# Side-chain changes in a minibinder against a DUF4279 protein

The target was a DUF4279 domain-containing protein from Gammaproteobacteria: MQSYEIDDHYATCTGTYATLRITSESMDPDAISALIGCEPTRSFKKGEQRTKRSDVNNRFYPRHGWFYSTKDLSESRDCRRHLEILLARPLKDAGGLEGLRDRGCEMSVAIMYGYTQGGPTISPDQMRGLADAGVEVWWDLYHEPEIQGDESGCC

The starting design was a 90-residue helical minibinder: MSLQEQMEAKKAKFSDLADQARDILFNLIGTEKGAQFKKRLSDLQRDFRKLLKRFEKGGPKMKKKALKGMQKVIKKLEAMIDKLEDVADQ

Predicted starting complex, target first:
Amino acid sequence: MQSYEIDDHYATCTGTYATLRITSESMDPDAISALIGCEPTRSFKKGEQRTKRSDVNNRFYPRHGWFYSTKDLSESRDCRRHLEILLARPLKDAGGLEGLRDRGCEMSVAIMYGYTQGGPTISPDQMRGLADAGVEVWWDLYHEPEIQGDESGCC
Amino acid sequence: MSLQEQMEAKKAKFSDLADQARDILFNLIGTEKGAQFKKRLSDLQRDFRKLLKRFEKGGPKMKKKALKGMQKVIKKLEAMIDKLEDVADQ
Repeated sequence: MQSYEIDDHYATCTGTYATLRITSESMDPDAISALIGCEPTRSFKKGEQRTKRSDVNNRFYPRHGWFYSTKDLSESRDCRRHLEILLARPLKDAGGLEGLRDRGCEMSVAIMYGYTQGGPTISPDQMRGLADAGVEVWWDLYHEPEIQGDESGCC
Repeated sequence: MSLQEQMEAKKAKFSDLADQARDILFNLIGTEKGAQFKKRLSDLQRDFRKLLKRFEKGGPKMKKKALKGMQKVIKKLEAMIDKLEDVADQ
């Protein structure tokens, strides 16, 4: 089998990361972490107050959330590097993930990808890994045509 | 705090807020409202990029003006997130 080389500095990508998102009405983040053997990068409990951003209304989380984001773990402009991290860590235990689904958790992978042209690449092994983990992938794509003299978009 | 440090702080805050918005937008996948918020987020990102470029190219007065613009864009993103949370929590 031939393995294609990851390009961490891919020129048409303006920034990318991947996030496993798990939500539940009943299963709190500590229980989720225990079942899959992985700590989240961000979590919140049902009923917990959302972060205040202004003097507007207080808001509360309607569900438990357990998120694992690669944003602060890699600056690669190749989404395959970000998928590699997810598959090696929160998606490693397919049995644990099935246990979460059996307990009513909802889960999926979101891939944020900014580009001037083209789009993200996924390897065959990664497609297999995502299928084995039983997660859907949502493509959160942002076309960011170059502004005169702009080197990259990274917001 | 230097002008450069202020710019870096605003860049970091905008990036964090944009990530928060994307996390909530996930709950609105496939909806017309979700598409409208995603378009709004894209517009705010473009506005912020323009201000970063103005900061980089400008002298001290222009840098201060760009920083004020960045703060205005941050406030717009915060207001958008508040609305986005209302829609997503229903």

The site spanned target strands and their neighbouring loops. It offered aromatic side chains (Tyr17, Phe67, Trp138, Tyr142), basic ones (Arg21, Arg42, Arg50, Arg53, Arg59, Lys71) and a largely acidic stretch running from Asp140 past the hydrophobic Ile147. Binder helix 1 lay against the strands, helix 2 met the acidic stretch, and helix 3 faced the loop arginines.

All structures and binding outcomes here were computed from models of the complex, not measured. Each trial changed the best design so far, called the template, and was compared with it.

## 1. R22A

If given R22A, the binder was predicted to bind the target far worse. Arg22, on helix 1, had hydrogen-bonded to target Tyr17 and rested against Met112. Alanine has neither the reach nor the polar tip for those jobs, which may explain why the variant could not be placed reliably on the target. The template kept Arg22.

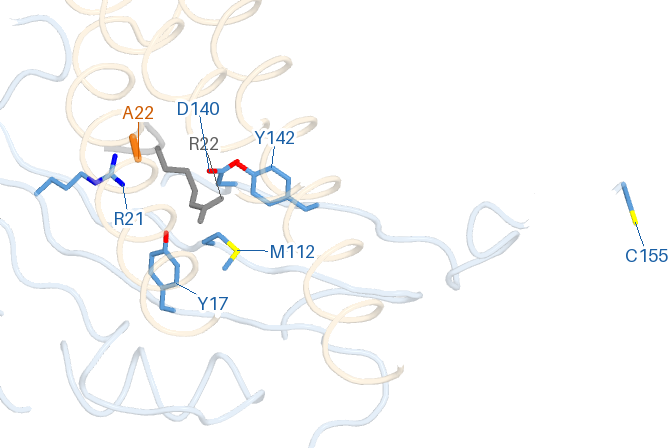
R22A, with the old side chain gray, the new one orange, and target residues including Tyr17 and Met112 blue. The close-ups each come from a single predicted structure, whose polar contacts are dashed; the discussion ignores those that don't recur across predictions.

## 2. D19I and R49K

Consider D19I with R49K. Relative to the template, predicted affinity fell sharply, and the pair was dropped. Asp19, on helix 1, had made a hydrogen bond to target Tyr17 and a salt bridge to Lys71. Arg49, on helix 2, had paired with target Glu144 and touched Ile147. No dependable complex emerged afterwards. Lysine preserved a charge whereas isoleucine erased one, making D19I the likelier cause, though this trial could not separate them.

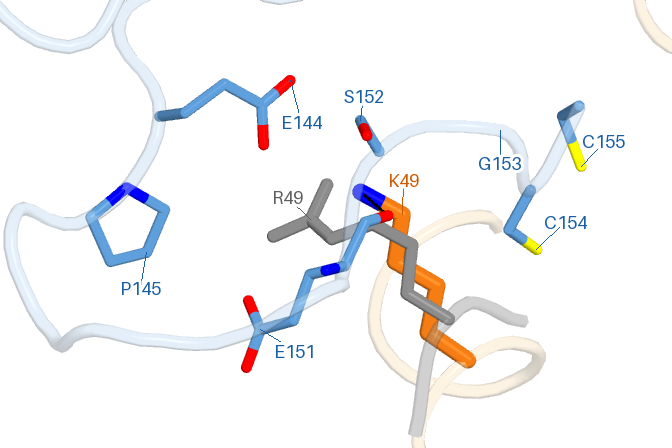
R49K, shown with target Glu144 and Pro145.

## 3. D19L

Against the template, D19L lost heavily on predicted binding and was discarded. The binder's placement became uncertain with only Asp19 changed. Leucine is roughly aspartate's shape but cannot pair with target Lys71 or accept a side-chain hydrogen bond from Tyr17, so the carboxylate was probably what mattered.

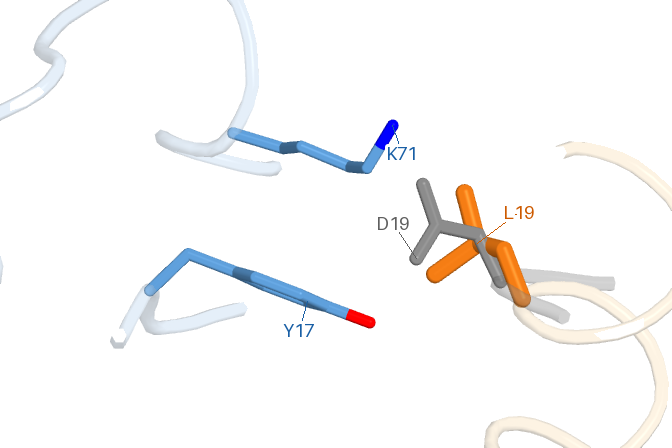
D19L, shown with target Tyr17 and Lys71.

## 4. R49K and D86A

Given R49K and D86A, the binder was expected to bind about as well as before. Lys49 kept the salt bridge to target Glu144 but no longer leaned on Ile147. On helix 3, Ala86 only grazed target Arg59, with which Asp86 had formed a salt bridge. Both lost contacts seemed dispensable, which further implicated D19I in trial 2. The template stood.

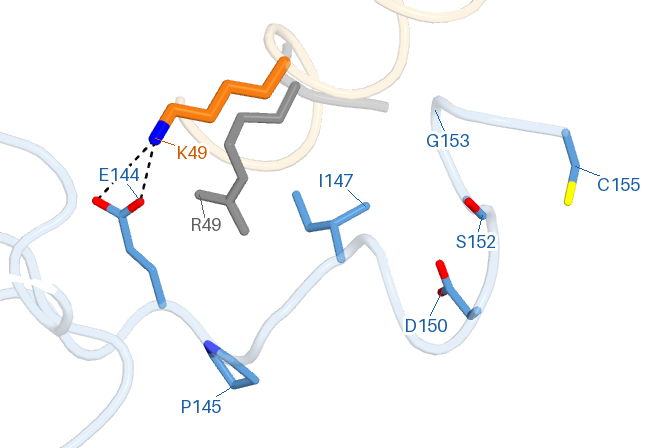
R49K, shown with target Glu144, Pro145 and Ile147.

## 5. K38I

Consider K38I. Modelled affinity dropped far below the template's, so Lys38 stayed. This helix 2 lysine had formed a salt bridge with target Asp140 and a hydrogen bond to the backbone of Leu141. Isoleucine's short hydrocarbon side chain can do neither, a plausible reason that no convincing bound arrangement appeared.

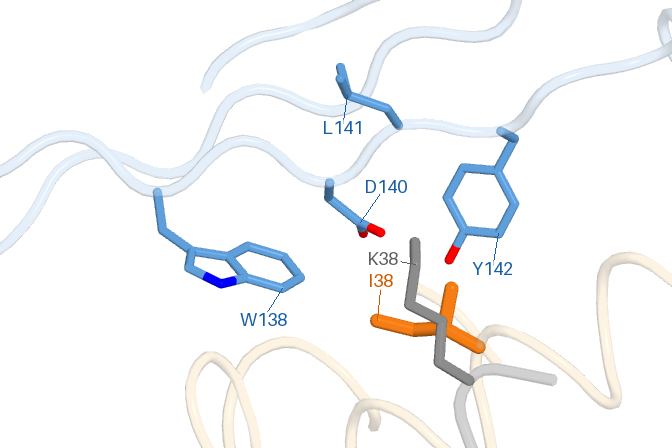
K38I, shown with target Asp140, Leu141 and Tyr142.

## 6. F14Y and I29Y

Against the template, F14Y with I29Y roughly tied on predicted binding. Position 14, on helix 1, made no lasting target contact with either ring. In the binder's loop, Tyr29 lay against target Trp138 as Ile29 had, while binder Gln45 gained a hydrogen bond to target Glu144. These differences brought no evident net benefit, and neither change was kept.

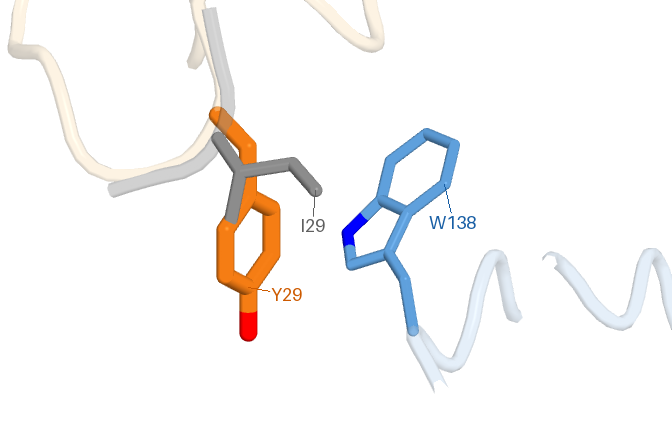
I29Y, shown with target Trp138.

## 7. R22L and D82N

If given R22L and D82N, the binder was predicted to bind far more weakly. The model offered no trustworthy complex. Leucine could not reproduce Arg22's hydrogen bond to target Tyr17, and asparagine lacked the charge that had paired Asp82, on helix 3, with target Arg53. Trial 1 suggested that losing Arg22 could suffice, but either change might have contributed. Both were dropped.

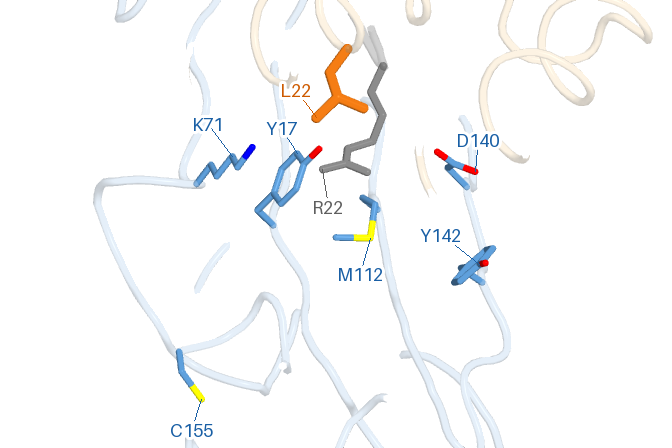
R22L, shown with target Tyr17, Met112 and Tyr142.

## 8. I24R

Consider I24R. Relative to the template, computed affinity was lowered, and the change was rejected. Ile24, on helix 1, had merely brushed target Arg50. Arginine put a positive charge near target Arg42 and Arg50, and binder Ile81 and Glu85 lost their contacts with target Arg53. Repulsion was the likely cause: even a residue with little direct contact feels nearby charges.

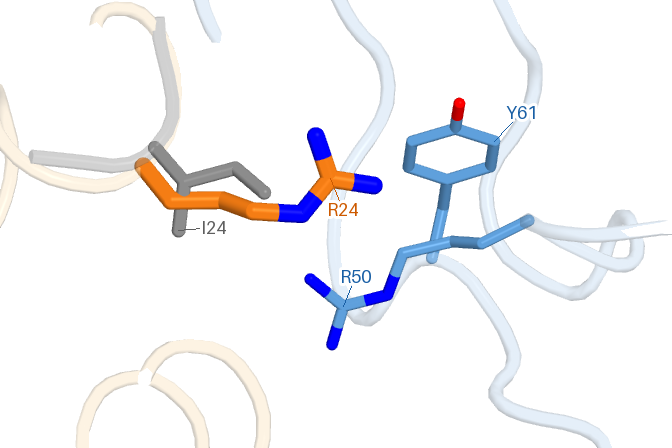
I24R, shown with target Arg50 and Tyr61.

## 9. D16Q and D82W

Against the template, D16Q with D82W lost by a wide margin on predicted binding. Asp16, on helix 1, had no stable partner, whereas Asp82 had a salt bridge to target Arg53. The variant could not be positioned with confidence. A bulky neutral ring facing an arginine-rich loop was the more obvious suspect, although it was not tested alone. The template was unchanged.

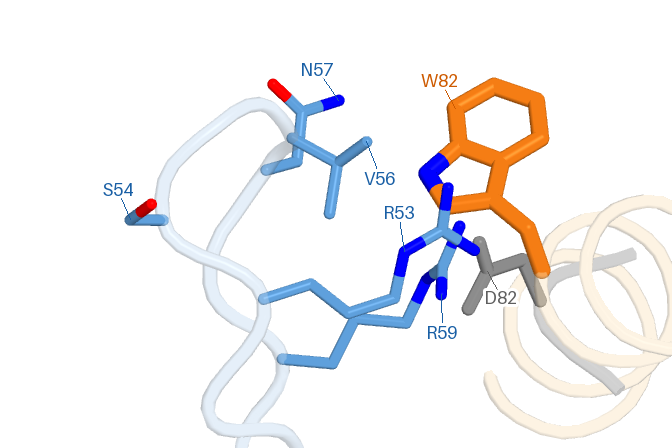
D82W, shown with target Arg53, Ser54 and Arg59.

## 10. I81Q

Given I81Q, the binder was expected to bind much as the template did. Ile81, on helix 3, had rested against target Arg53, while glutamine found no consistent partner. Binder Glu85 also let go of target Arg50. The helix's other acidic contacts may have cushioned these losses. The template kept Ile81.

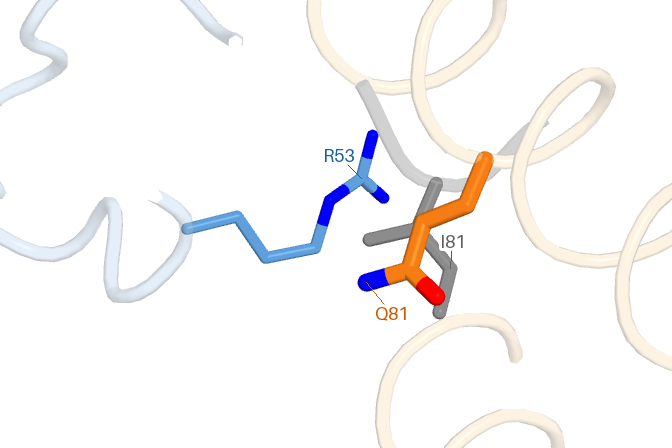
I81Q, shown with target Arg53.

## 11. D23E and R46Y

Consider D23E with R46Y. Predicted affinity was raised, and both changes entered the template. On helix 1, Glu23 retained aspartate's backbone hydrogen bond with target Arg21, salt bridge to Arg42 and contact with Phe67, but not the salt bridge to Arg21. On helix 2, Tyr46 settled against target Ile147, which Arg46 had scarcely reached.

Binder Arg49 also gained a hydrogen bond to the backbone of target Pro145, while binder Phe26 lost touch with target Ser108. An aromatic ring covering a hydrophobic side chain was a plausible source of the gain, but neither change was isolated.

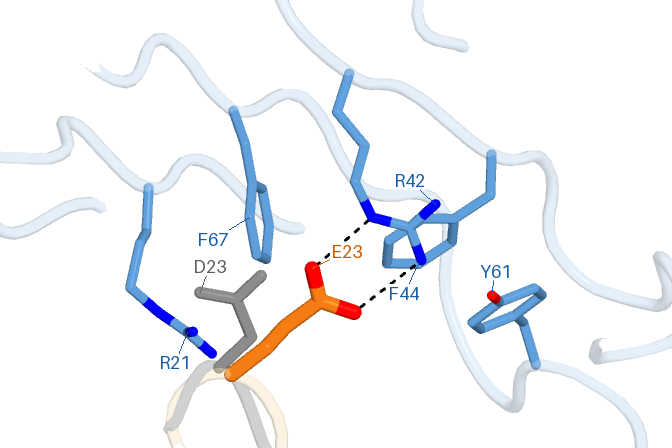
D23E, shown with target Arg21, Arg42 and Phe67.

## 12. E23G and N27W

Against the new template, E23G with N27W lost badly on modelled binding and was discarded. Gly23 kept none of glutamate's contacts. Further along helix 1, Trp27 traded asparagine's hydrogen bond to target Arg21 for packing against Thr23, Phe44 and Arg63. Binder Phe26 came off target Trp138 and binder Glu85 off target Arg53, although binder Asp89 gained contact with target Arg59. The added packing apparently could not repay the losses, and glycine may also have loosened the helix.

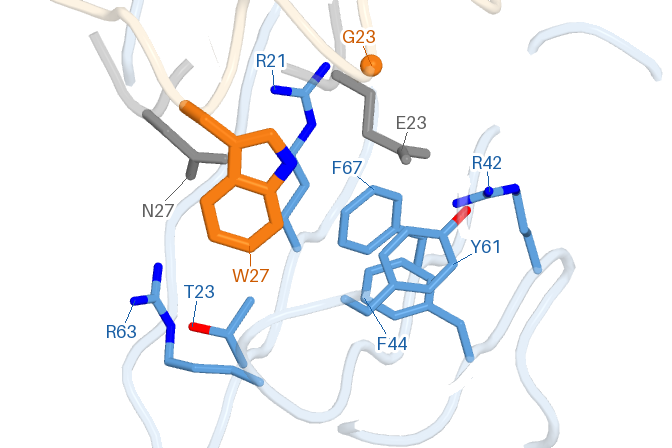
E23G and N27W, shown with target Arg21, Arg42, Phe44 and Arg63.

## 13. I29R

If given I29R, the binder was predicted to bind better, and this variant became the template. Arg29 lay against target Trp138 as isoleucine had, and binder Phe26 regained contact with target Ser108. A positive side chain can interact favorably with an aromatic face, and target Glu136 was nearby. That might explain why arginine helped when the variant carrying neutral Tyr29 had only tied, though no salt bridge was seen.

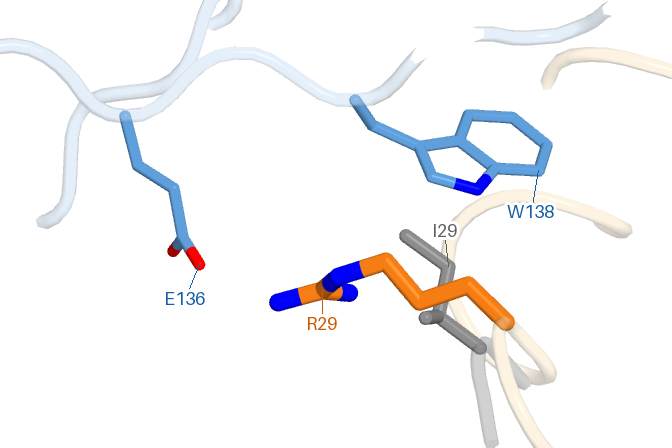
I29R, shown with target Glu136 and Trp138.

## 14. Q20Y and K57L

Consider Q20Y with K57L. Computed affinity was neither clearly raised nor lowered, so the template stood. On helix 1, Tyr20 gave up glutamine's hydrogen bond to target Arg53 and only skimmed Arg50 and Thr51. On helix 2, Leu57 lost lysine's faint contact with target Cys154. Binder Asp19 gained packing against target Tyr17, while binder Ile81 and Glu85 released target Arg53. Those same losses had accompanied I24R, which strengthened the case for repulsion there.

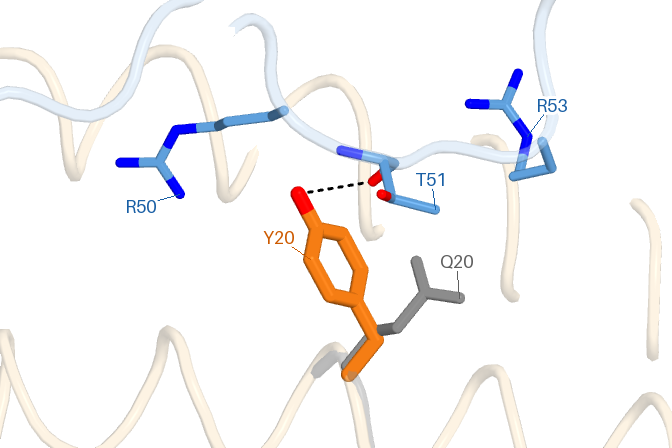
Q20Y, shown with target Arg50, Thr51 and Arg53.

## 15. D43E and K53V

Against the template, D43E with K53V came out about even on predicted binding. Both sat on helix 2. Neither acid at position 43 engaged the target steadily, and Val53 touched target Asp150 whereas Lys53 had touched Ile147. One contact seemed simply to replace another, and the pair was not kept.

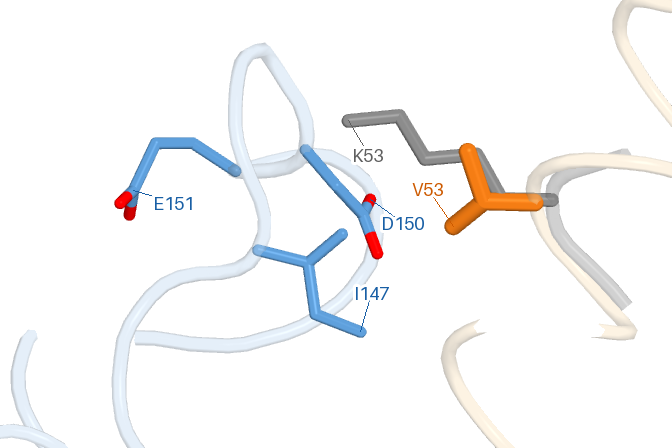
K53V, shown with target Ile147, Asp150 and Glu151.

## 16. K53N and K57M

Given K53N and K57M, the binder was expected to bind much the same. Asn53 hardly reached target Ile147, where lysine had rested, and Met57 lost the marginal contact with target Cys154. Neither lysine appeared essential, but with no gain the template retained both.

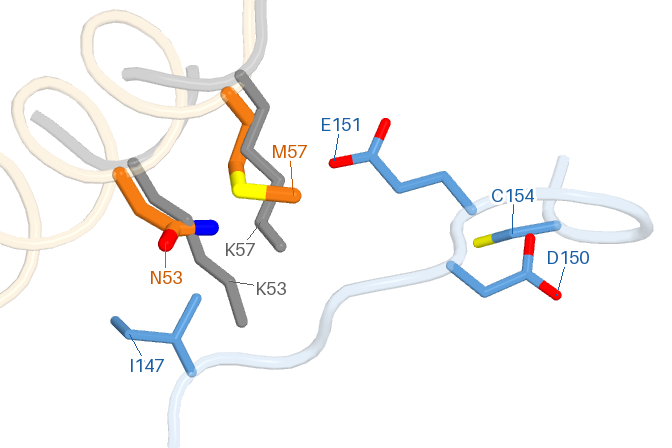
K53N and K57M, shown with target Ile147 and Cys154.

## 17. R49K and K53V

Consider R49K with K53V. Relative to the template, predicted affinity was essentially unmoved. Lys49 stayed against target Ile147 and exchanged arginine's hydrogen bond to the Pro145 backbone for a salt bridge to Glu144. Val53 met target Ile147 more lightly than lysine had. Either positive residue seemed serviceable at position 49, and neither change was adopted.

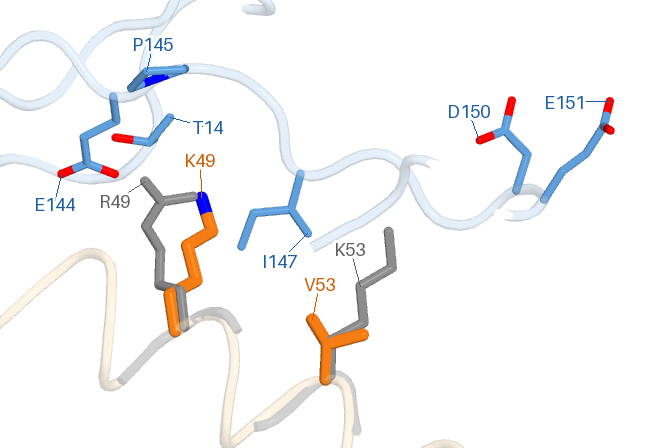
R49K and K53V, shown with target Glu144, Pro145 and Ile147.

## 18. I24V and K53V

Against the template, I24V with K53V won on predicted binding, and both changes were kept. Val24 only brushed target Arg50, like isoleucine, and Val53 rested on target Ile147, like lysine. The differences lay on helix 3, where Asp82 gained a salt bridge, a backbone hydrogen bond and packing with target Arg59, while binder Asp89 lost its salt bridge to that arginine. The earlier ties involving K53V hinted at a role for I24V, but it was never tried alone, and the local contacts did not explain the gain.

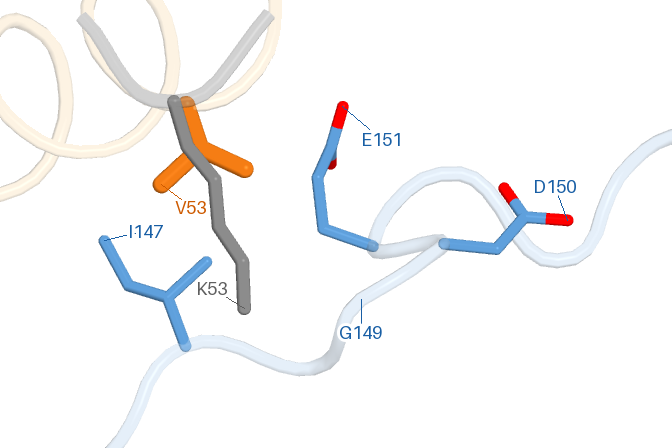
K53V, shown with target Ile147, Gly149 and Asp150.

## The final design

The best design came from trial 18 and carried D23E, I24V, I29R, R46Y and K53V: MSLQEQMEAKKAKFSDLADQAREVLFNLRGTEKGAQFKKRLSDLQYDFRKLLVRFEKGGPKMKKKALKGMQKVIKKLEAMIDKLEDVADQ

It was predicted to bind far better than the start, and its interface was modelled with confidence.

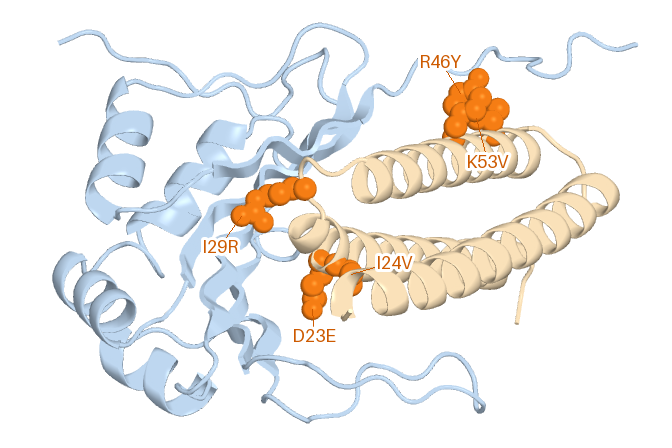
The whole final complex, with the target pale blue, the binder pale orange, and side chains that differ from the start as orange spheres.

## What this target wants from a binder

The predictions favored precise polar partners: binder Asp19 for target Tyr17 and Lys71, binder Arg22 for target Tyr17 and Met112, and binder Lys38 for target Asp140 and the Leu141 backbone. A nonpolar replacement at any of these was very costly. Binder Phe26 covered target Ala110 and Trp138, though it was never varied, and arginine was preferred to isoleucine at binder position 29.

Paired changes suggested keeping acids at binder positions 23 and 82, facing target arginines. They also favored designs with a small Val24 and with Tyr46 and Val53 against target Ile147. Binder position 49 accepted arginine or lysine, and positions 20, 53, 57, 81 and 86 tolerated the replacements tried.

The predictions argued against positive charge at binder position 24 and, less directly, against trading polar contacts around positions 23, 27 and 82 for glycine or tryptophan.